Q: The target is a bacterial DUF721 domain-containing protein: MKKLSNVLLELPLRRFFILPIAWNKIVGKEVARFAHVTYYKDGVLYIGVPAAVWANELSTHSPKIIEEMSKETGIPITEIRFRVYPFYIREEKELNLDELTEEDKKYIDSIVANVKYERIRESLFKIIGYHILRTRHGI

The starting design is a 69-residue minibinder: MTKAERKERTVKRALRLAAKAIAKHEGRDPDEFLKAFDSDNEELFFEYFNELGVPYEELARSFLPLLEE

Backbone model:
Amino acid sequence: MKKLSNVLLELPLRRFFILPIAWNKIVGKEVARFAHVTYYKDGVLYIGVPAAVWANELSTHSPKIIEEMSKETGIPITEIRFRVYPFYIREEKELNLDELTEEDKKYIDSIVANVKYERIRESLFKIIGYHILRTRHGI
Amino acid sequence: MTKAERKERTVKRALRLAAKAIAKHEGRDPDEFLKAFDSDNEELFFEYFNELGVPYEELARSFLPLLEE
Repeated sequence: MKKLSNVLLELPLRRFFILPIAWNKIVGKEVARFAHVTYYKDGVLYIGVPAAVWANELSTHSPKIIEEMSKETGIPITEIRFRVYPFYIREEKELNLDELTEEDKKYIDSIVANVKYERIRESLFKIIGYHILRTRHGI
Repeated sequence: MTKAERKERTVKRALRLAAKAIAKHEGRDPDEFLKAFDSDNEELFFEYFNELGVPYEELARSFLPLLEE
């Protein structure tokens, strides 16, 4: 018999994507820069924060956040647990894909050339493109 | 295999390709980055994409509609 966790991992890509989208919507972009979803299991939502002061502040709002998250996603959430990850706040959305050179674009296109679905190919182009630009900018 | 499971496999394969391409671009061993796709540990999966600097919300908005279809 397969372990229940293995079955959930093979199917949970929807949950993997739904929870961060809902989190950002409910707590807002400023909070989401510092506190993001890291894991979910058995009704417990795990949130990574850069320092304990964030965990303390967000904990006072947990009952309201749980209510809104459960309503928004339809996923049963009964508890939020915070884990402190000492990390920097990521700089986001300053990178512009128009900065990619023609050589960059040819490189990415060669990687994704055999991907059948156009929407997937476009998404991979963006992901790889943003990574190239972040590396070039040292971030 | 269900339609939903086929879609998840397709998306998972695409994410694997992105991770592989990123590792090669950095001059890293691609197999090190692919551990998250071959394990039962979702936490490592999140940590890998966070470490790669991929905008996680952008990933989710790009791939979630394919899984909902």

Where do they meet?

A: Binder helices 1, 3 and 4 cover a largely helical site, including a hydrophobic patch around target L13, F16 and F17 and a helix face running from target I120 to T135. All structures and mutation effects here are computed predictions, not measurements. Residues belong to the binder unless marked as the target's, and each mutant is built on and compared with the reference, the best design so far.

Q: What do F45P and L67R do?

A: F45 rests on target F16, and L67 on target L13, R14 and F17. Predicted affinity falls, and the binder cannot be placed reliably. Proline may disrupt helix 3, while arginine brings charge to a hydrophobic patch.

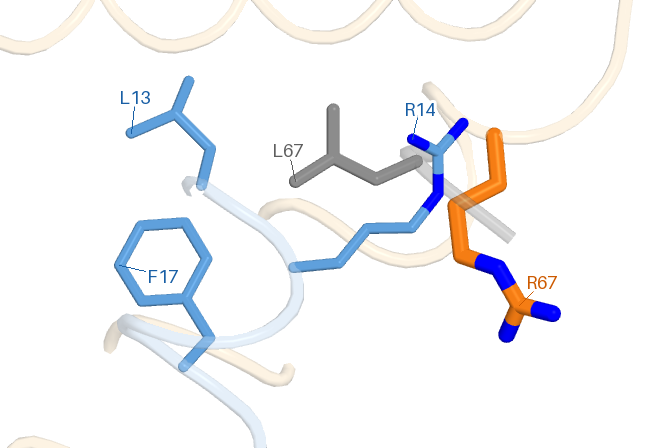
L67R is overlaid on the reference pose, with the old side chain gray, the new one orange and target L13, R14 and F17 blue. The close-ups each come from a single predicted structure, whose polar contacts are dashed; the text counts only contacts that most of the models share.

Q: And E5V with L67I?

A: E5, unlike L67, has no steady partner. Predicted affinity is essentially unchanged, so the reference stays. V5 grazes target L11, while I67 packs against target L13 and F17 and makes a backbone hydrogen bond to target R14. Isoleucine apparently preserves leucine's nonpolar role.

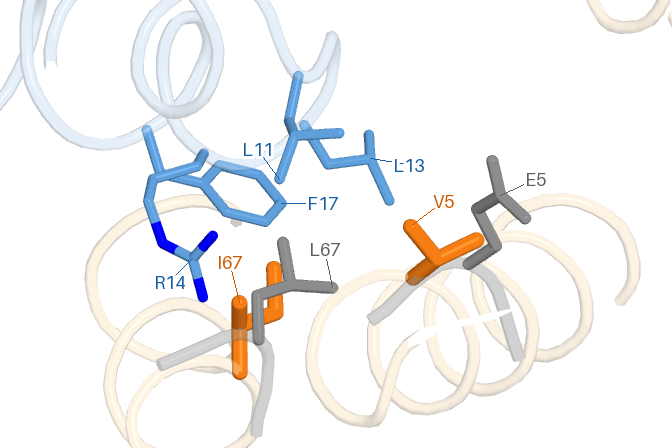
L67I and E5V appear with target L11, L13, R14 and F17.

Q: What about V11L and L64K?

A: V11 touches target L13, and L64 lies against target F17 and I18. The predicted effect is strongly negative, leaving no dependable pose. Burying lysine's charge could be costly, as could crowding at position 11.

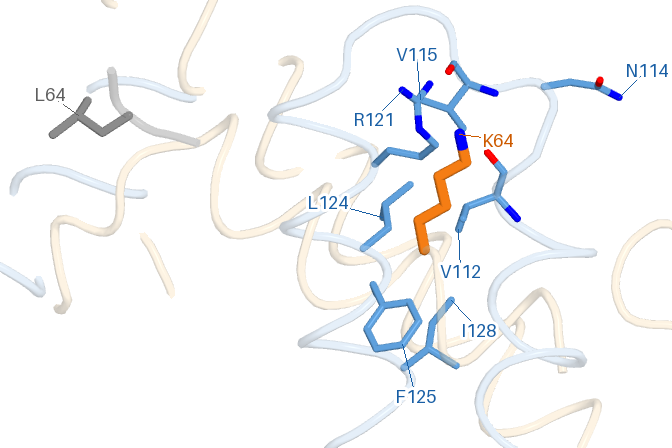
L64K is overlaid on the reference pose, with target V115, R121, L124 and F125 drawn.

Q: How do F46L, L52E and A60L fare?

A: F46 contacts target F16, T38 and Y39, L52 brushes target H131, and A60 sits against target F17 and I21. Predicted affinity decreases sharply. The new contacts are uncertain, but losing an aromatic ring or overfilling alanine's space might explain it.

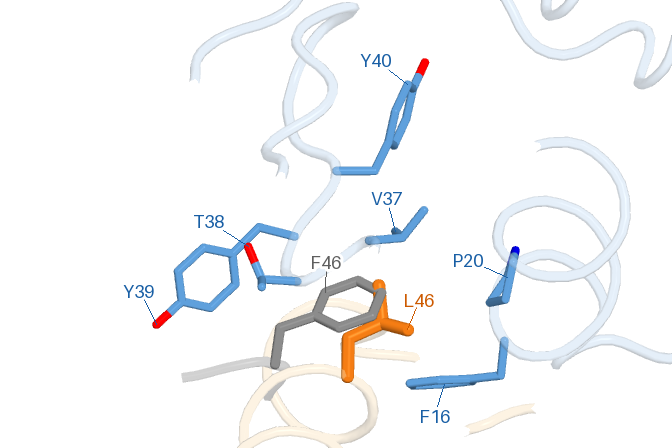
F46L is shown with target F16, T38 and Y39.

Q: And A4F, F46Y and L67K?

A: A4 has no stable contact, while F46 and L67 flank the hydrophobic patch. This mutant underperforms heavily in silico, with no clear placement. The added hydroxyl and charge may both suit that patch poorly.

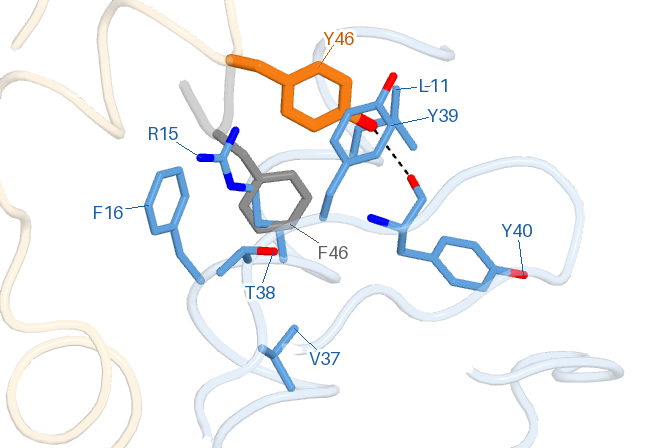
F46Y appears with target F16, V37, T38 and Y39.

Q: What happens with E42D, F63W and E68G?

A: F63 nestles among target F17, I120, S123 and I127. E42 only skims target P12, Y39 and Y40, and E68 target R14 and I18. Predicted affinity falls, and the pose is unresolved. Tryptophan may be too bulky, and glycine may loosen the helix end.

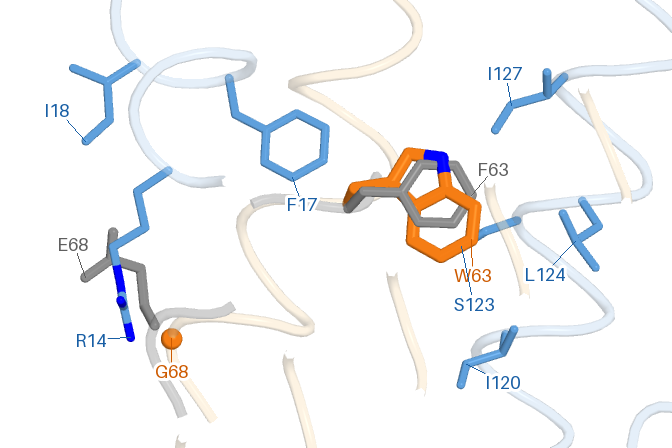
F63W and E68G are drawn with target R14, F17, I120 and I127.

Q: What of E8D, E42N and L52K?

A: E8 lies against target L11 and L13, and the other two touch the target lightly. The predicted effect is neutral, so none is kept. D8 still reaches target L13, N42 meets target F16, and K52 forms a backbone hydrogen bond to target H131. Y56 loses its packing against target F16, so gains and losses may cancel.

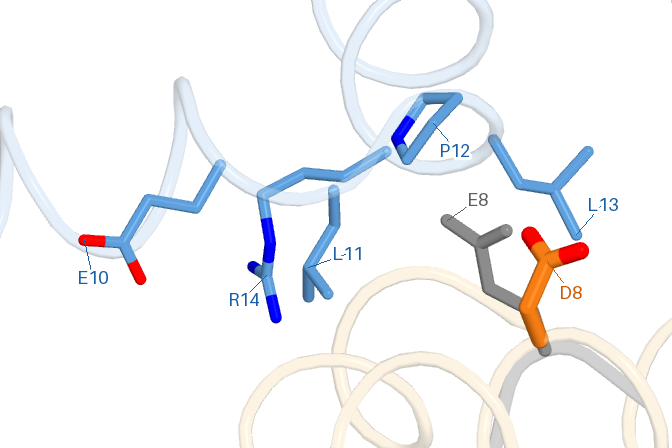
E8D is shown with target L11, P12 and L13.

Q: And F46V, F63L and L67P?

A: All three original residues touch target F16 or F17. Predicted affinity falls steeply, with no reliable complex. Removing two rings probably leaves gaps, and proline could distort helix 4.

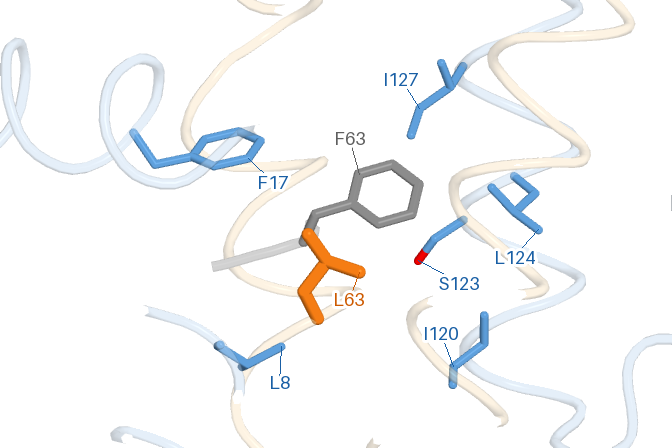
F63L appears with target F17, I120, S123 and I127.

Q: What do L15M and F45Y change?

A: L15 just reaches target F17, and F45 rests on target F16. Predicted affinity holds about level, and the reference stands. M15 contacts target L13, F16 and F17, and Y45 target L13 and F16. Both seem to fit, but the extra contact brings no evident gain.

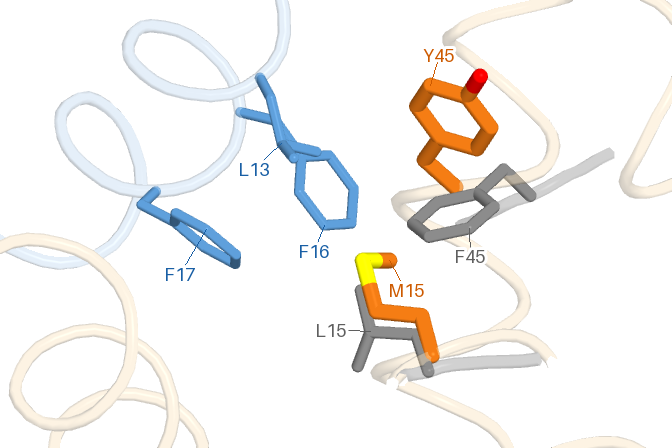
L15M and F45Y are shown with target L13, F16 and F17.

Q: What if L67I comes with A18S?

A: A18 grazes target L124 and I127, while L67 covers target L13, R14 and F17. The mutant underperforms in silico and has no trustworthy pose. Since L67I is tolerated alongside E5V, suspicion falls on serine's hydroxyl facing nonpolar neighbours.

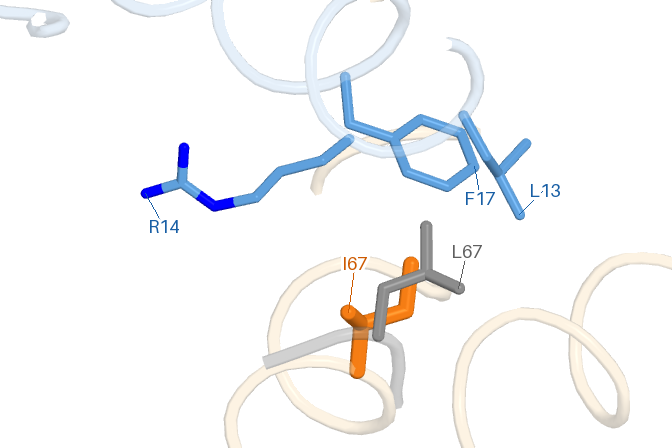
L67I is drawn with target L13, R14 and F17.

Q: And L15W with E58D?

A: L15 lightly touches target F17, as E58 does target K126. The predicted effect is negative, and the contacts cannot be read. A rigid tryptophan may not fit where flexible methionine does, and aspartate favors helices less than glutamate.

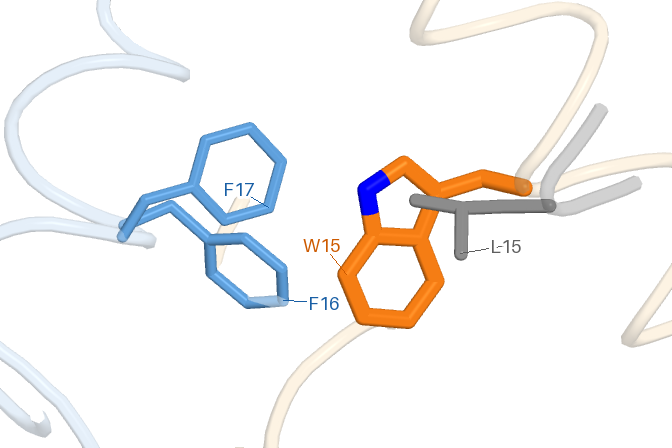
L15W appears with target F16 and F17.

Q: How about F46E and N50A?

A: F46 lies on target F16, T38 and Y39, and N50 brushes target R90. Predicted affinity decreases, leaving the pose uncertain. Glutamate is probably a poor substitute for a ring among aromatic neighbours.

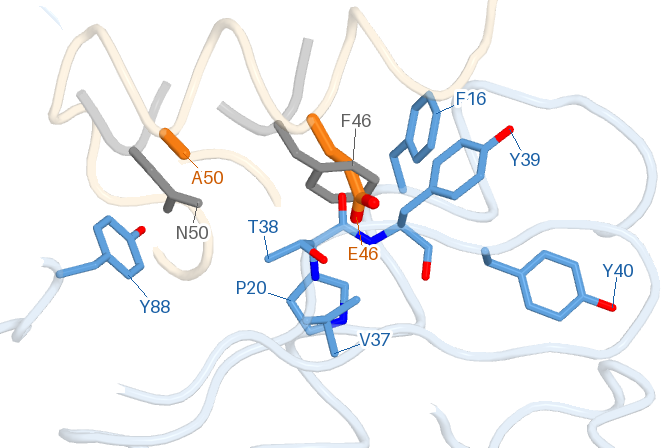
F46E and N50A are shown with target F16, T38, Y39 and Y88.

Q: What do A21S and S62A do?

A: A21 touches target I111 and I128, and S62 hydrogen-bonds to target S123. Predicted affinity rises sharply, making this mutant the reference. S21 retains target I111, while A62 packs against target S123 and I127 and has a backbone hydrogen bond to the former. Alanine may steady helix 4 and suit this partly nonpolar face, though neither mutation is tested alone.

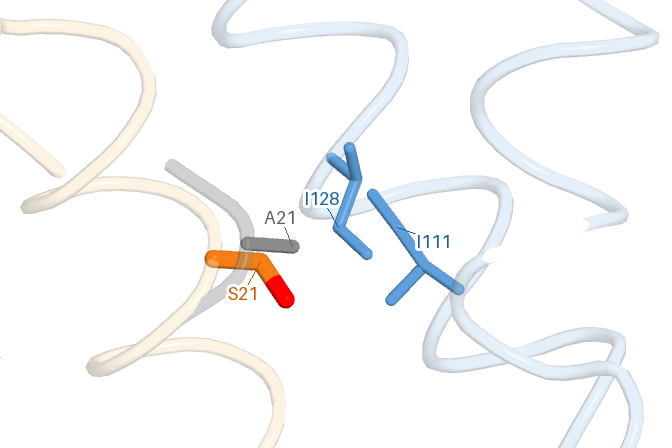
A21S is drawn with target I111 and I128.

Q: And E8L, L17A and L52I?

A: In this reference, E8 contacts target L11 and L13 and hydrogen-bonds to the latter's backbone. L17 meets target I111, and L52 skims target H131. The predicted effect is strongly negative, with no settled pose. Leucine cannot make glutamate's side-chain hydrogen bond, and alanine offers less packing surface, so either loss could matter.

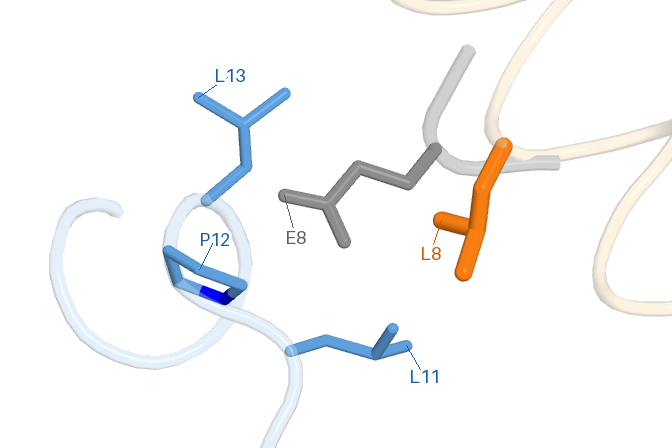
E8L is overlaid on the reference pose with target L11, P12 and L13.

Q: What about L66P and L67F?

A: L66 leans on target R119 and I120, and L67 on target L13, R14 and F17. Predicted affinity decreases greatly, and no convincing arrangement emerges. Proline probably breaks the helix carrying both contacts, and phenylalanine may crowd the patch.

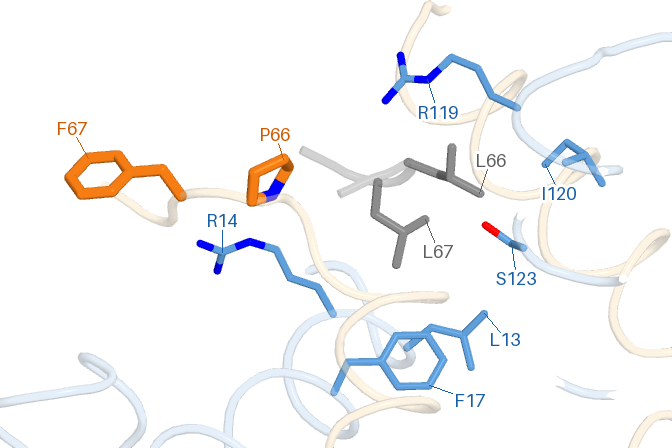
L67F and L66P are overlaid on the reference pose with target L13, F17, R119 and I120.

Q: How do E42A, Y56F and L64V fare?

A: E42 now contacts target P12 and F16, Y56 target F16, P20 and V37, and L64 target F17 and I18. This mutant underperforms by a wide margin in silico, its placement uncertain. Each mutation trims an interface side chain, which may loosen the fit.

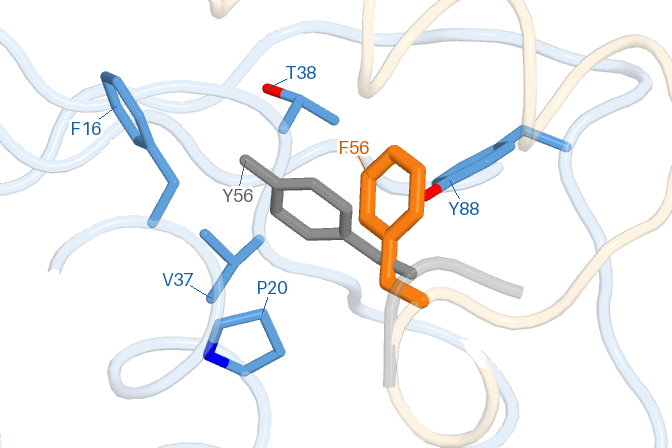
Y56F appears with target F16, P20, V37 and T38.

Q: And H25R, F49M and G53R?

A: H25 sits against target H131, I132 and T135, F49 has no steady partner, and G53, in a loop, grazes target R134. Predicted affinity increases, and the mutant becomes the reference. R25 packs against target Y107, H131 and I132 and hydrogen-bonds to target H131 and T135. Backbone hydrogen bonds link R53 to target R134 and L52 to target H131, while M49 has no lasting contact. Arginine's reach and a better-anchored loop plausibly help, but their contributions cannot be separated.

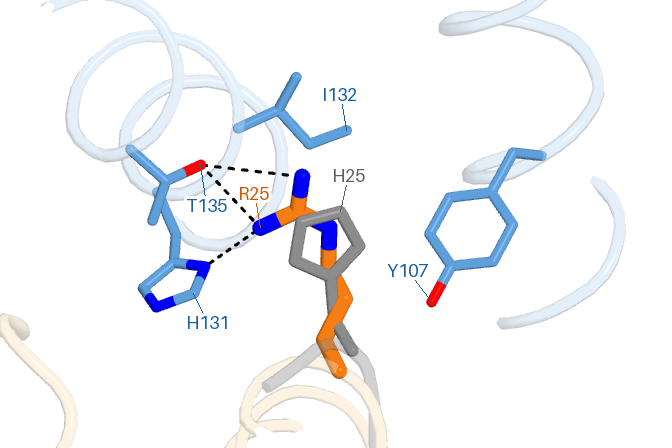
H25R is shown with target Y107, H131, I132 and T135.

Q: Which design is best overall?

A: That last mutant, which carries A21S, H25R, F49M, G53R and S62A and far outperforms the start in silico. Its sequence is: MTKAERKERTVKRALRLAAKSIAKREGRDPDEFLKAFDSDNEELFFEYMNELRVPYEELARAFLPLLEE

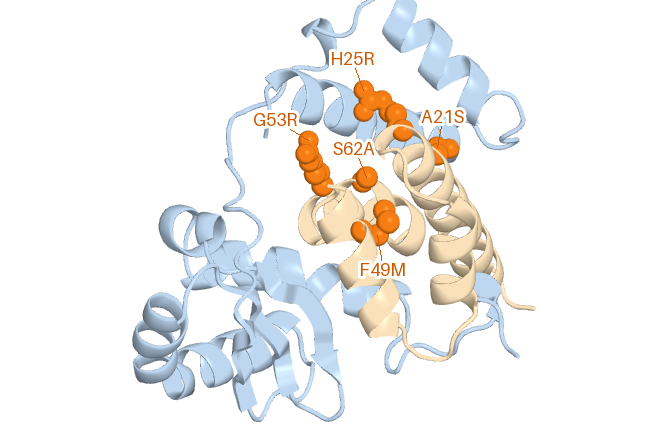
The final complex shows the target in pale blue and the binder in pale orange, with side chains changed from the start as orange spheres.

Q: So what does this target want from a binder?

A: The predictions favor a closely fitted hydrophobic core around target F17: aromatic F46, Y56 and F63, small A60, leucine at 64, and leucine or isoleucine at 67. Along the target's I120 to T135 helix, they favor alanine at 18 and 62, the latter paired with S21, and a long hydrogen-bond donor at 25. Polar contacts surround this core, with hydrogen bonds from E8 to the target L13 backbone, E26 to target H131 and E57 to target N24. E43, E58 and E69 form salt bridges with target R83, R134 and R119, respectively.

The predictions argue against prolines in the helices, charges at 46, 64 or 67, and resizing the core rings. Because every mutant combines changes, each of these preferences remains an inference.